The starting design was an 89-residue minibinder that presented a three-stranded sheet, backed by helices, to a family 43 glycosyl hydrolase from Bacteroidota. The target sequence may represent one domain of that protein.

Target: MGSETAISNMQTEGNSKKTMRKPAMLLLTALLLISCTEVNTTDPLDSYKYWAGAKPPDDLKIVNGQYWQSAHWTKEYVLYLKLEPTDEWWDAFLNQNLISPDTDEWTKPGDAPTWFRPSDHSIRYGGGEDFDQGSRYFRDTLTGECYIYEIQL

Starting binder: QELFRRYEIYASYDPEKNEIRIRIAYSAIDEDGKFYFFRFIARVPANKKSDELLYLIELLEQTDDPREAQRIIARIRRLAKELEEEEEQ

In silico complex, binder last:
Amino acid sequence: MGSETAISNMQTEGNSKKTMRKPAMLLLTALLLISCTEVNTTDPLDSYKYWAGAKPPDDLKIVNGQYWQSAHWTKEYVLYLKLEPTDEWWDAFLNQNLISPDTDEWTKPGDAPTWFRPSDHSIRYGGGEDFDQGSRYFRDTLTGECYIYEIQL
Amino acid sequence: QELFRRYEIYASYDPEKNEIRIRIAYSAIDEDGKFYFFRFIARVPANKKSDELLYLIELLEQTDDPREAQRIIARIRRLAKELEEEEEQ
Repeated sequence: MGSETAISNMQTEGNSKKTMRKPAMLLLTALLLISCTEVNTTDPLDSYKYWAGAKPPDDLKIVNGQYWQSAHWTKEYVLYLKLEPTDEWWDAFLNQNLISPDTDEWTKPGDAPTWFRPSDHSIRYGGGEDFDQGSRYFRDTLTGECYIYEIQL
Repeated sequence: QELFRRYEIYASYDPEKNEIRIRIAYSAIDEDGKFYFFRFIARVPANKKSDELLYLIELLEQTDDPREAQRIIARIRRLAKELEEEEEQ
């Protein structure tokens, strides 16, 4: 008799909009009607979920959020988050996404919400080559409080 | 924490630039409680080599093991960089 923890199910949830190749056009033609929805939310949990594709783990608190996603087929987006991660989550996020400290010139965007105020004691990280439109990530060295600004137009 | 895997993948074709845009968000927790979160975005030229990229995306969708998913995403990232470098030449 297995316990729930011994027989844990992996749930799979996919949201895929693949570029049509000519030989496979039949199925993708039927799906063209579903892709053009703008997202605009200030809910912390929804902002994270639209960005990450999943709800945060239980030990990650999302304090504030703002997320915009274009209705255009290119799916541009802008994210602002204030969060309280564990050291483990933050270190994994940085390592898995090749995010490293940043010393470039940068100015907080004019559309930033009023709560987006990284502390003076924060280490600032940059988006690298993959997120090179001004994305920045912050962790307060005293409290562990984090902010994320991520942009991909 | 429960084991889980969630992802969102968008791929679209820009006929004016003959480019493919890819957006991946992948989250998972394995049996040891290790958290995985990858996000990746790229714009690459559409050609025979980018067909391999689309194949890797399909493989990622079918993969249950987050350790294997991490390896597949690394391959996707490397291939996307190669495609971008070829366009610049």

The binder's first strand ran past the target's Gly53, Ala54 and Trp73. From the second, Arg23 hydrogen-bonded to the target's Tyr67, Gln69 and Tyr50 backbone. The third formed backbone hydrogen bonds with the target's Gln96 and Asn97, set Phe35 and Phe37 against largely aromatic surfaces, and paired Arg39 with the target's Glu150. From the binder's second helix, Arg77 reached the target's Asp130.

All structures and outcomes here were computed, and none was confirmed by experiment. Each round tested a variant against the reference, meaning the best design up to that point.

## Round 1: position 14

Once aspartate 14 was changed to serine, the predicted interaction with the target stayed about the same. The aspartate, on the first strand, had rested against the target's Trp73. The smaller serine only grazed that ring and the binder repositioned, so the contact seemed dispensable. The starting design remained the reference.

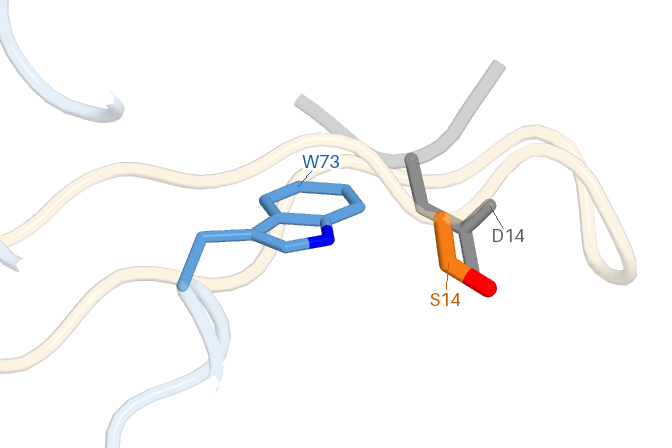
Aspartate 14 to serine beside the target's Trp73, with the old side chain gray, the new one orange and target residues blue. These views use one predicted model apiece and draw its polar contacts as dashes; the text goes by what most predictions agree on, which may be fewer bonds.

## Round 2: position 8

Judged against the reference, glutamate 8 to arginine conferred improved predicted binding. On the first strand, the glutamate had simply lain against the target's Gly53. As the binder settled differently, arginine kept that contact and added a salt bridge to the target's Glu13 and a hydrogen bond to its Tyr50 backbone. A long, positive hydrogen-bond donor probably suited these acceptors better than an acid could. This variant became the reference.

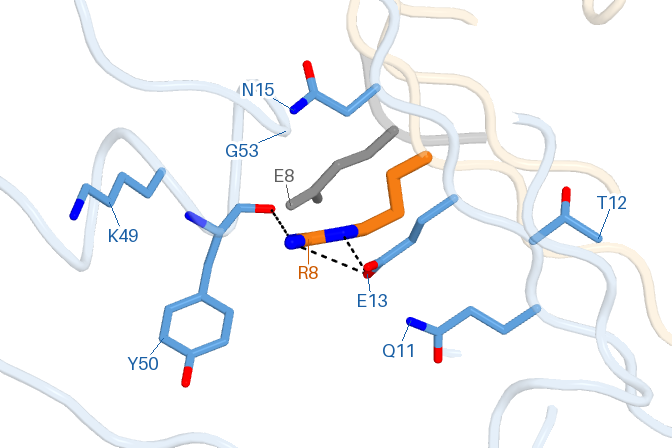
Glutamate 8 to arginine, with target residues including Glu13, Tyr50 and Gly53.

## Round 3: position 58

The swap was glutamate 58 to aspartate, and the computed outcome was essentially no change. Neither acid engaged the target consistently from this site on the first helix. The binder moved, but shortening the side chain cost no contact there. The swap was not kept.

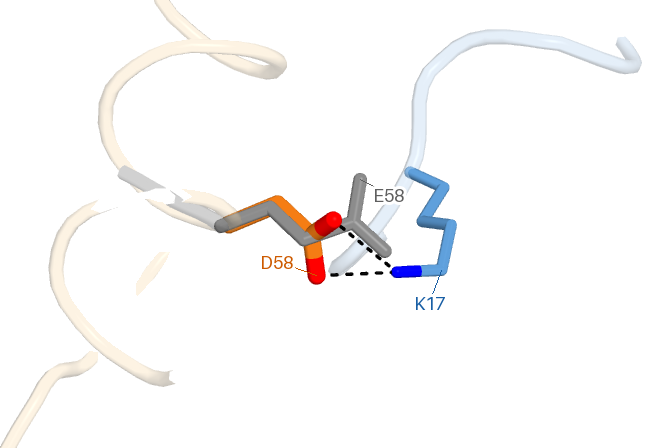
Glutamate 58 to aspartate near the target's Lys17, with the old binder overlaid on the new pose.

## Round 4: position 64

For aspartate 64 to serine, predicted affinity showed no real departure from the reference. This loop position had no lasting partner on the target in either form. Elsewhere, the binder's Ser12 lost its hydrogen bond to the target's Trp73 backbone, apparently at little cost. Asp64 stayed.

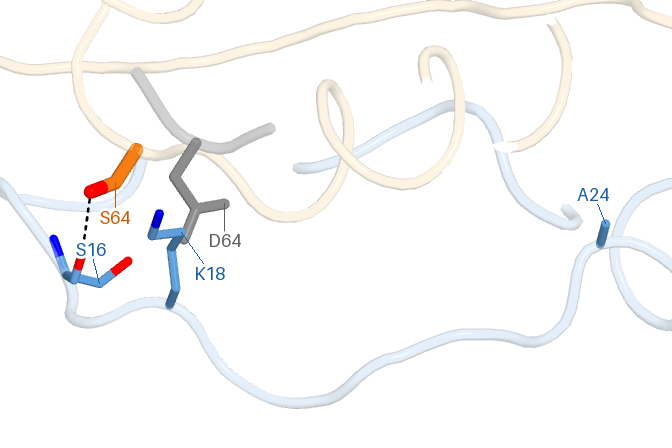
Aspartate 64 to serine, with the target's Ser16, Lys18 and Ala24.

## Round 5: position 37

Phenylalanine 37 to tyrosine was expected to lower affinity. On the third strand, the phenylalanine nestled among the target's Trp51, Ala52 and Phe93, with its backbone bonded to Gln96 and Asn97. Tyrosine preserved all this and added a hydrogen bond to the Trp51 backbone.

However, the binder shifted. Its Tyr36 and Arg39 gained contact with the target's Gln96 and Glu150, respectively, while its Arg77 lost the salt bridge to Asp130. Accommodating a hydroxyl in this hydrophobic patch may have cost more than the new bond returned. Phe37 was retained.

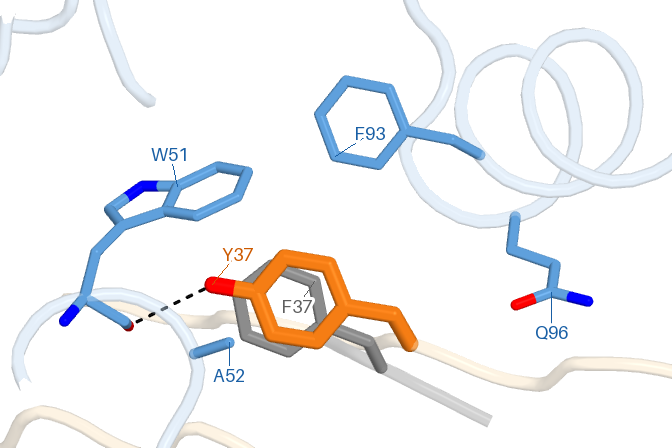
Phenylalanine 37 to tyrosine among the target's Trp51, Ala52, Phe93 and Gln96.

## Round 6: position 39

In predicted binding, the arginine 39 to glutamate variant was severely impaired. This third-strand arginine had lain along the target's Phe93 and Phe131, hydrogen-bonded to Asn97 and Tyr137, and formed a salt bridge with Glu150. With glutamate, the binder could not be placed reliably, so no new contacts could be read. Losing that network and bringing an acid toward Glu150 were both plausible causes. The swap was discarded.

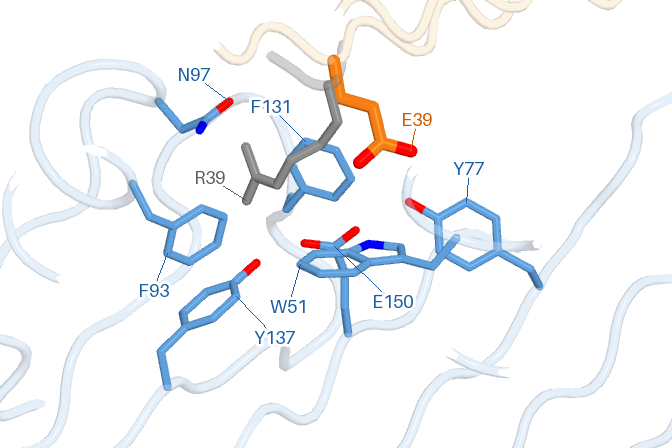
Arginine 39 to glutamate, overlaid on the earlier design's pose, with target residues including Phe93, Asn97, Phe131, Tyr137 and Glu150.

## Round 7: position 3

With leucine 3 changed to tryptophan, the modelled interaction was roughly preserved. The leucine, early in the first strand, had no persistent target contact. The larger ring leaned on the target's Lys17 and Lys18, and the binder's Arg6 picked up Asn15. Touching more of this probably exposed surface brought no clear benefit, and the reference stood.

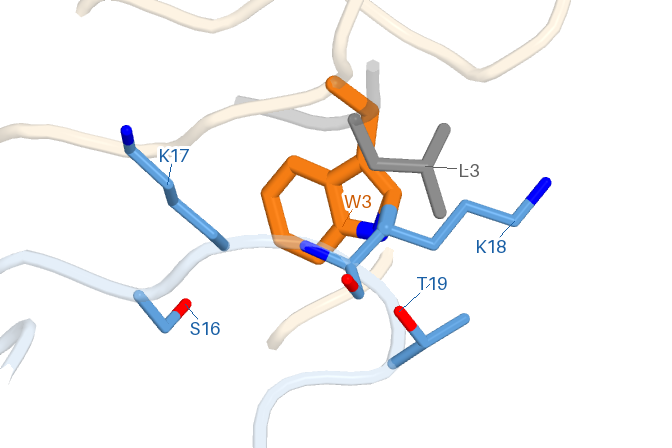
Leucine 3 to tryptophan beside the target's Ser16, Lys17, Lys18 and Thr19.

## Round 8: position 13

Relative to the reference, tyrosine 13 to isoleucine conferred no appreciable change in predicted binding. The first-strand tyrosine had only brushed the target's Ser8 and Trp73, and isoleucine brushed Trp73 alone in a somewhat different pose. The aromatic ring appeared to contribute little. The swap was not carried forward.

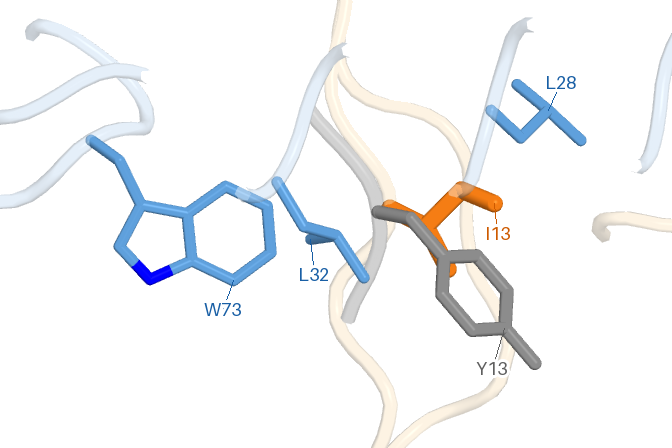
Tyrosine 13 to isoleucine, with the old binder overlaid on the new pose and the target's Leu28, Leu32 and Trp73 shown.

## Round 9: position 39

Arginine 39 was changed to glutamine, and the computed outcome was a steep decline. Glutamine can donate hydrogen bonds, but it is shorter and cannot form arginine's salt bridge with the target's Glu150. Again, no trustworthy placement emerged. Because a neutral residue also failed, repulsion alone seemed insufficient to explain the glutamate result. The site more likely needed arginine's reach and positive charge, and Arg39 stayed.

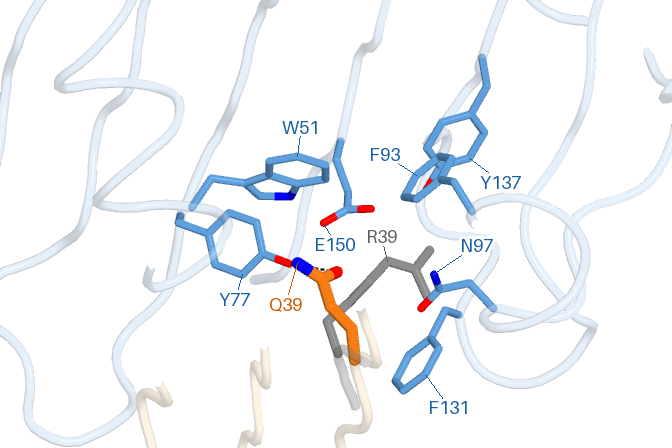
Arginine 39 to glutamine, with target residues including Phe93, Asn97, Phe131, Tyr137 and Glu150.

## Round 10: positions 23 and 37

For arginine 23 to histidine together with phenylalanine 37 to tyrosine, predicted affinity fell far below the reference. On the second strand, histidine still met the target's Tyr77 but lacked arginine's hydrogen bonds to Tyr67, Gln69 and the Tyr50 backbone. The binder's Tyr37 again added a bond to the target's Trp51 backbone, and the pose changed.

The tyrosine alone had done less damage against the same reference. That suggested the shorter histidine added to the loss, although it was not tested separately. Neither swap was kept.

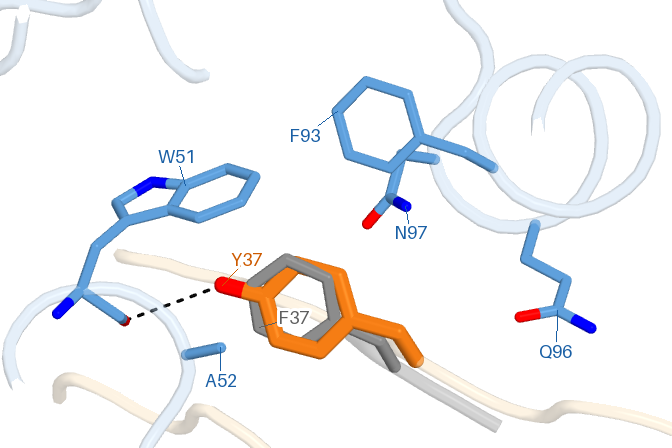
Phenylalanine 37 to tyrosine in the double variant, with the target's Trp51, Ala52, Phe93, Gln96 and Asn97.

## Round 11: position 41

Isoleucine 41 to tyrosine was expected to raise affinity. Both residues sat against the target's Phe131 and Gln152 from the third strand, but tyrosine also hydrogen-bonded to the Thr74 backbone.

As the binder adjusted, its Arg21 formed a salt bridge with the target's Glu76, its Arg23 bonded to the Lys75 backbone, and its Arg39 lay against Glu150. Its Ser12 gave up the bond to Trp73. The tyrosine probably helped by keeping the nonpolar contact while tying the sheet to the target loop around Thr74. This variant became the reference.

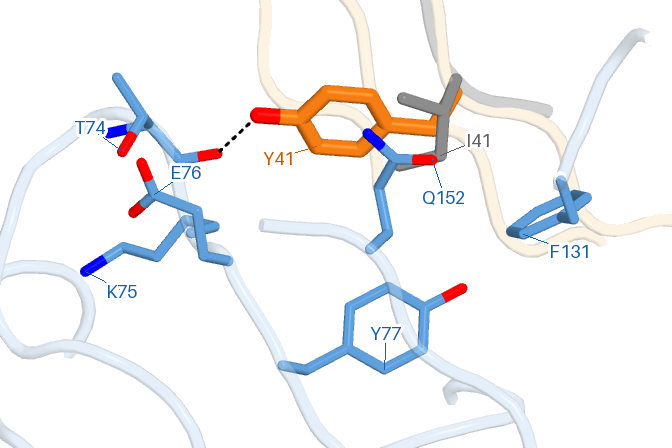
Isoleucine 41 to tyrosine, with target residues including Thr74, Phe131 and Gln152.

## Round 12: position 19

In predicted binding, the glutamate 19 to methionine variant was effectively unchanged. Neither side chain held on to the target from this second-strand position, so trading charge for hydrophobicity apparently had little to act on. Glu19 remained.

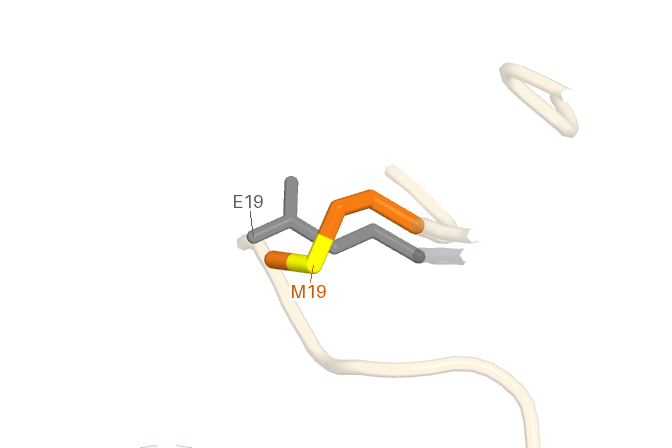
Glutamate 19 to methionine, with no target residue near enough to be drawn.

## Round 13: position 38

After phenylalanine 38 became tyrosine, the modelled interaction held at about the reference level. Either ring rested on the target's Gln96 from the third strand, and the hydroxyl found no partner. A new hydrogen bond from the binder's Ser27 to the target's Ala52 backbone brought no evident gain. The swap was tolerated but not adopted.

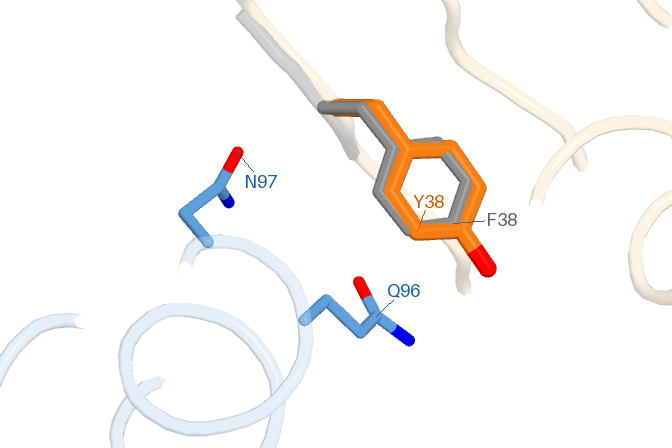
Phenylalanine 38 to tyrosine beside the target's Gln96 and Asn97.

## Round 14: positions 16 and 77

Compared with the reference, glutamate 16 to aspartate plus arginine 77 to glutamate conferred greatly diminished predicted binding. Loop position 16 had no regular target contact before or after. The binder's Arg77 had touched the target's Leu98 and formed a salt bridge with Asp130, and glutamate did neither.

The binder also moved, separating its Phe40 from the target's Asp130, its Tyr41 from Phe131, and its Arg23 from the Lys75 backbone. Charge reversal near Asp130 was the likelier cause, but the swaps were not tested apart. Both were dropped.

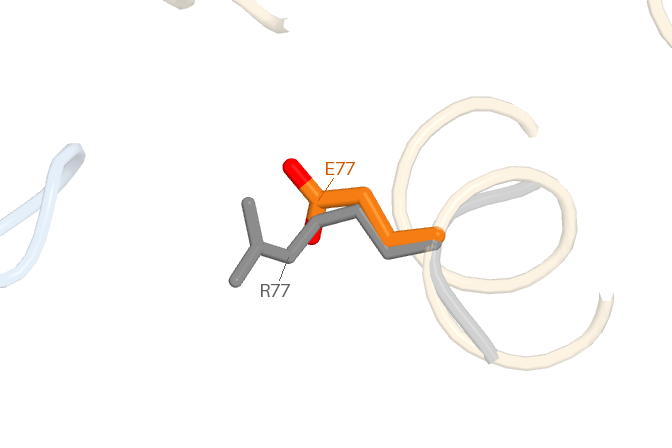
Arginine 77 to glutamate, with the old binder overlaid on the new pose and no target residue close enough to show.

## Round 15: position 77

The swap was arginine 77 to proline, and the computed outcome was a decline. Proline only skimmed the target's Asp130, losing the salt bridge and the Leu98 contact, and it may also have strained the second helix. The binder's Phe38, Phe40 and Tyr41 lost contact with the target's Gln96, Asp130 and Phe131, respectively.

New links from the binder's Ser27 to the target's Ala52 backbone and from its Arg43 to Glu76 did not compensate. Both variants lacking Arg77 had loosened the same patch, suggesting that this arginine helped seat the third strand. It was retained.

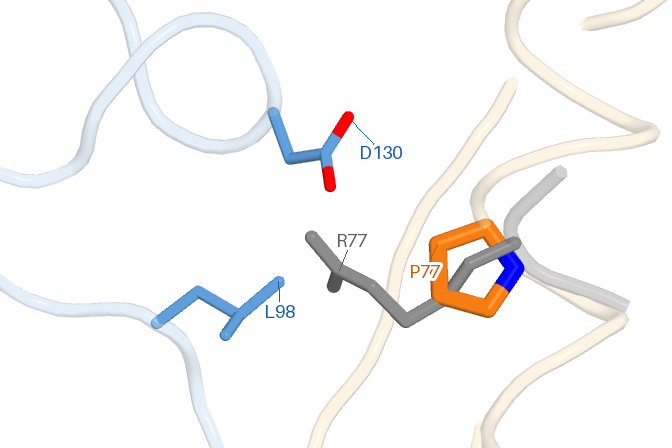
Arginine 77 to proline, with the target's Leu98 and Asp130.

## Round 16: positions 11 and 21

For alanine 11 to isoleucine combined with arginine 21 to alanine, predicted affinity improved over the reference. Position 11 kept its backbone hydrogen bond to the target's Met10, and isoleucine's preference for strands may have steadied that pairing. On the second strand, Ala21 still touched the target's Thr74 but gave up arginine's contact with Trp73 and salt bridge to Glu76.

The binder's Arg43 now paired with Glu76 instead, and its Arg77 gained hydrogen bonds to the target's Asn97 and Gln96 backbone, while its Asp14 left Trp73. Neither swap could be credited alone. Both were carried into the new reference.

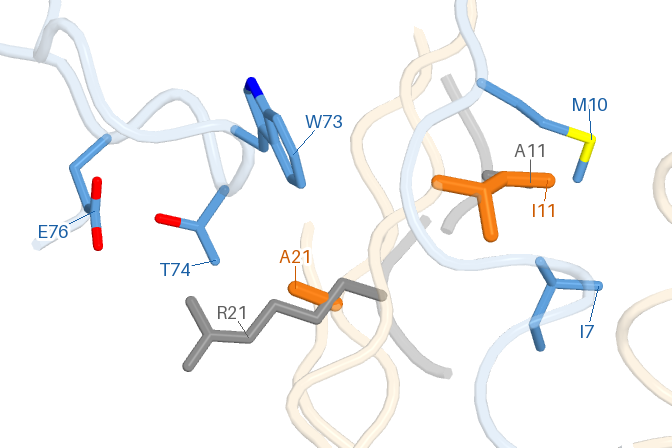
Alanine 11 to isoleucine and arginine 21 to alanine, with target residues including Met10, Trp73, Thr74 and Glu76.

## Round 17: position 23

Arginine 23 to lysine was expected to reduce affinity. Lysine kept the hydrogen bonds to the target's Tyr67 and Gln69 and the contact with Tyr77, but lost the bonds to the Tyr50 and Lys75 backbones. In the altered pose, the binder's Ser12 regained its bond to Trp73, while its Tyr10 left the target's Gln11 and its Arg77 lost the Asp130 salt bridge.

Positive charge alone seemed insufficient. Arginine's broad guanidinium group could probably bridge acceptors that neither lysine nor histidine could span. Arg23 stayed.

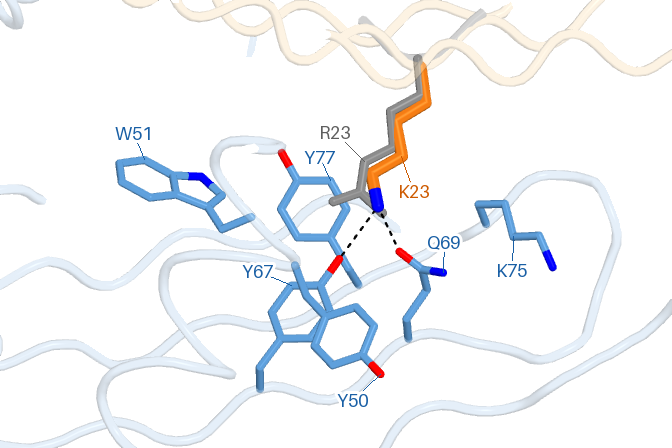
Arginine 23 to lysine, with target residues including Tyr50, Tyr67, Gln69, Lys75 and Tyr77.

## The final design

The best design came from round 16 and carried glutamate 8 to arginine, alanine 11 to isoleucine, arginine 21 to alanine and isoleucine 41 to tyrosine. It was predicted to bind far better than the start, with a confidently modelled interface.

Final binder: QELFRRYRIYISYDPEKNEIAIRIAYSAIDEDGKFYFFRFYARVPANKKSDELLYLIELLEQTDDPREAQRIIARIRRLAKELEEEEEQ

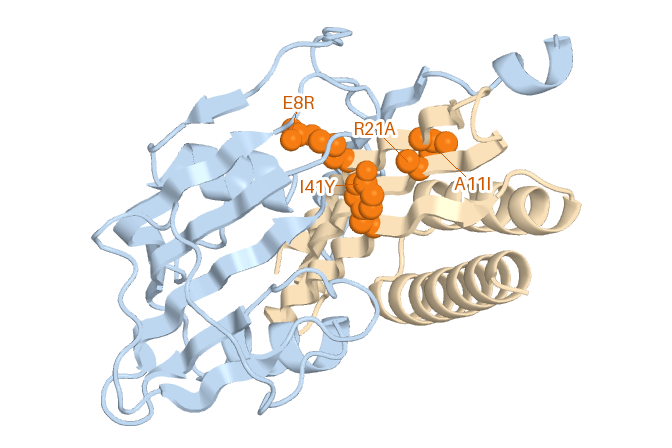
The whole final complex, with the target pale blue, the binder pale orange and side chains that differ from the start as orange spheres.

## What the predictions favored

The predictions favored a sheet held by backbone hydrogen bonds along both edges. In the final model, the first strand paired with the target from Met10 to Lys18, and the third bonded to its Gln96 and Asn97.

Arginine was favored at binder position 39 for the target's Glu150 and Tyr137, at 23 for Tyr67, Gln69 and nearby backbone, at 77 for Asp130, and at 8 for Glu13. Phenylalanine suited position 37, against the target's Trp51 and Phe93, whereas position 41 benefited from a tyrosine that could also reach the Thr74 backbone. Isoleucine at 11 and alanine at 21 were supported only as a pair.

The swaps tried at binder positions 3, 13, 14, 19, 38, 58 and 64 made little predicted difference. The changes to avoid were a hydroxyl on the ring at 37, proline at 77, an acid facing the target's Glu150 or probably its Asp130, and shorter substitutes for the arginines at 23 and 39, including the similarly charged lysine at 23.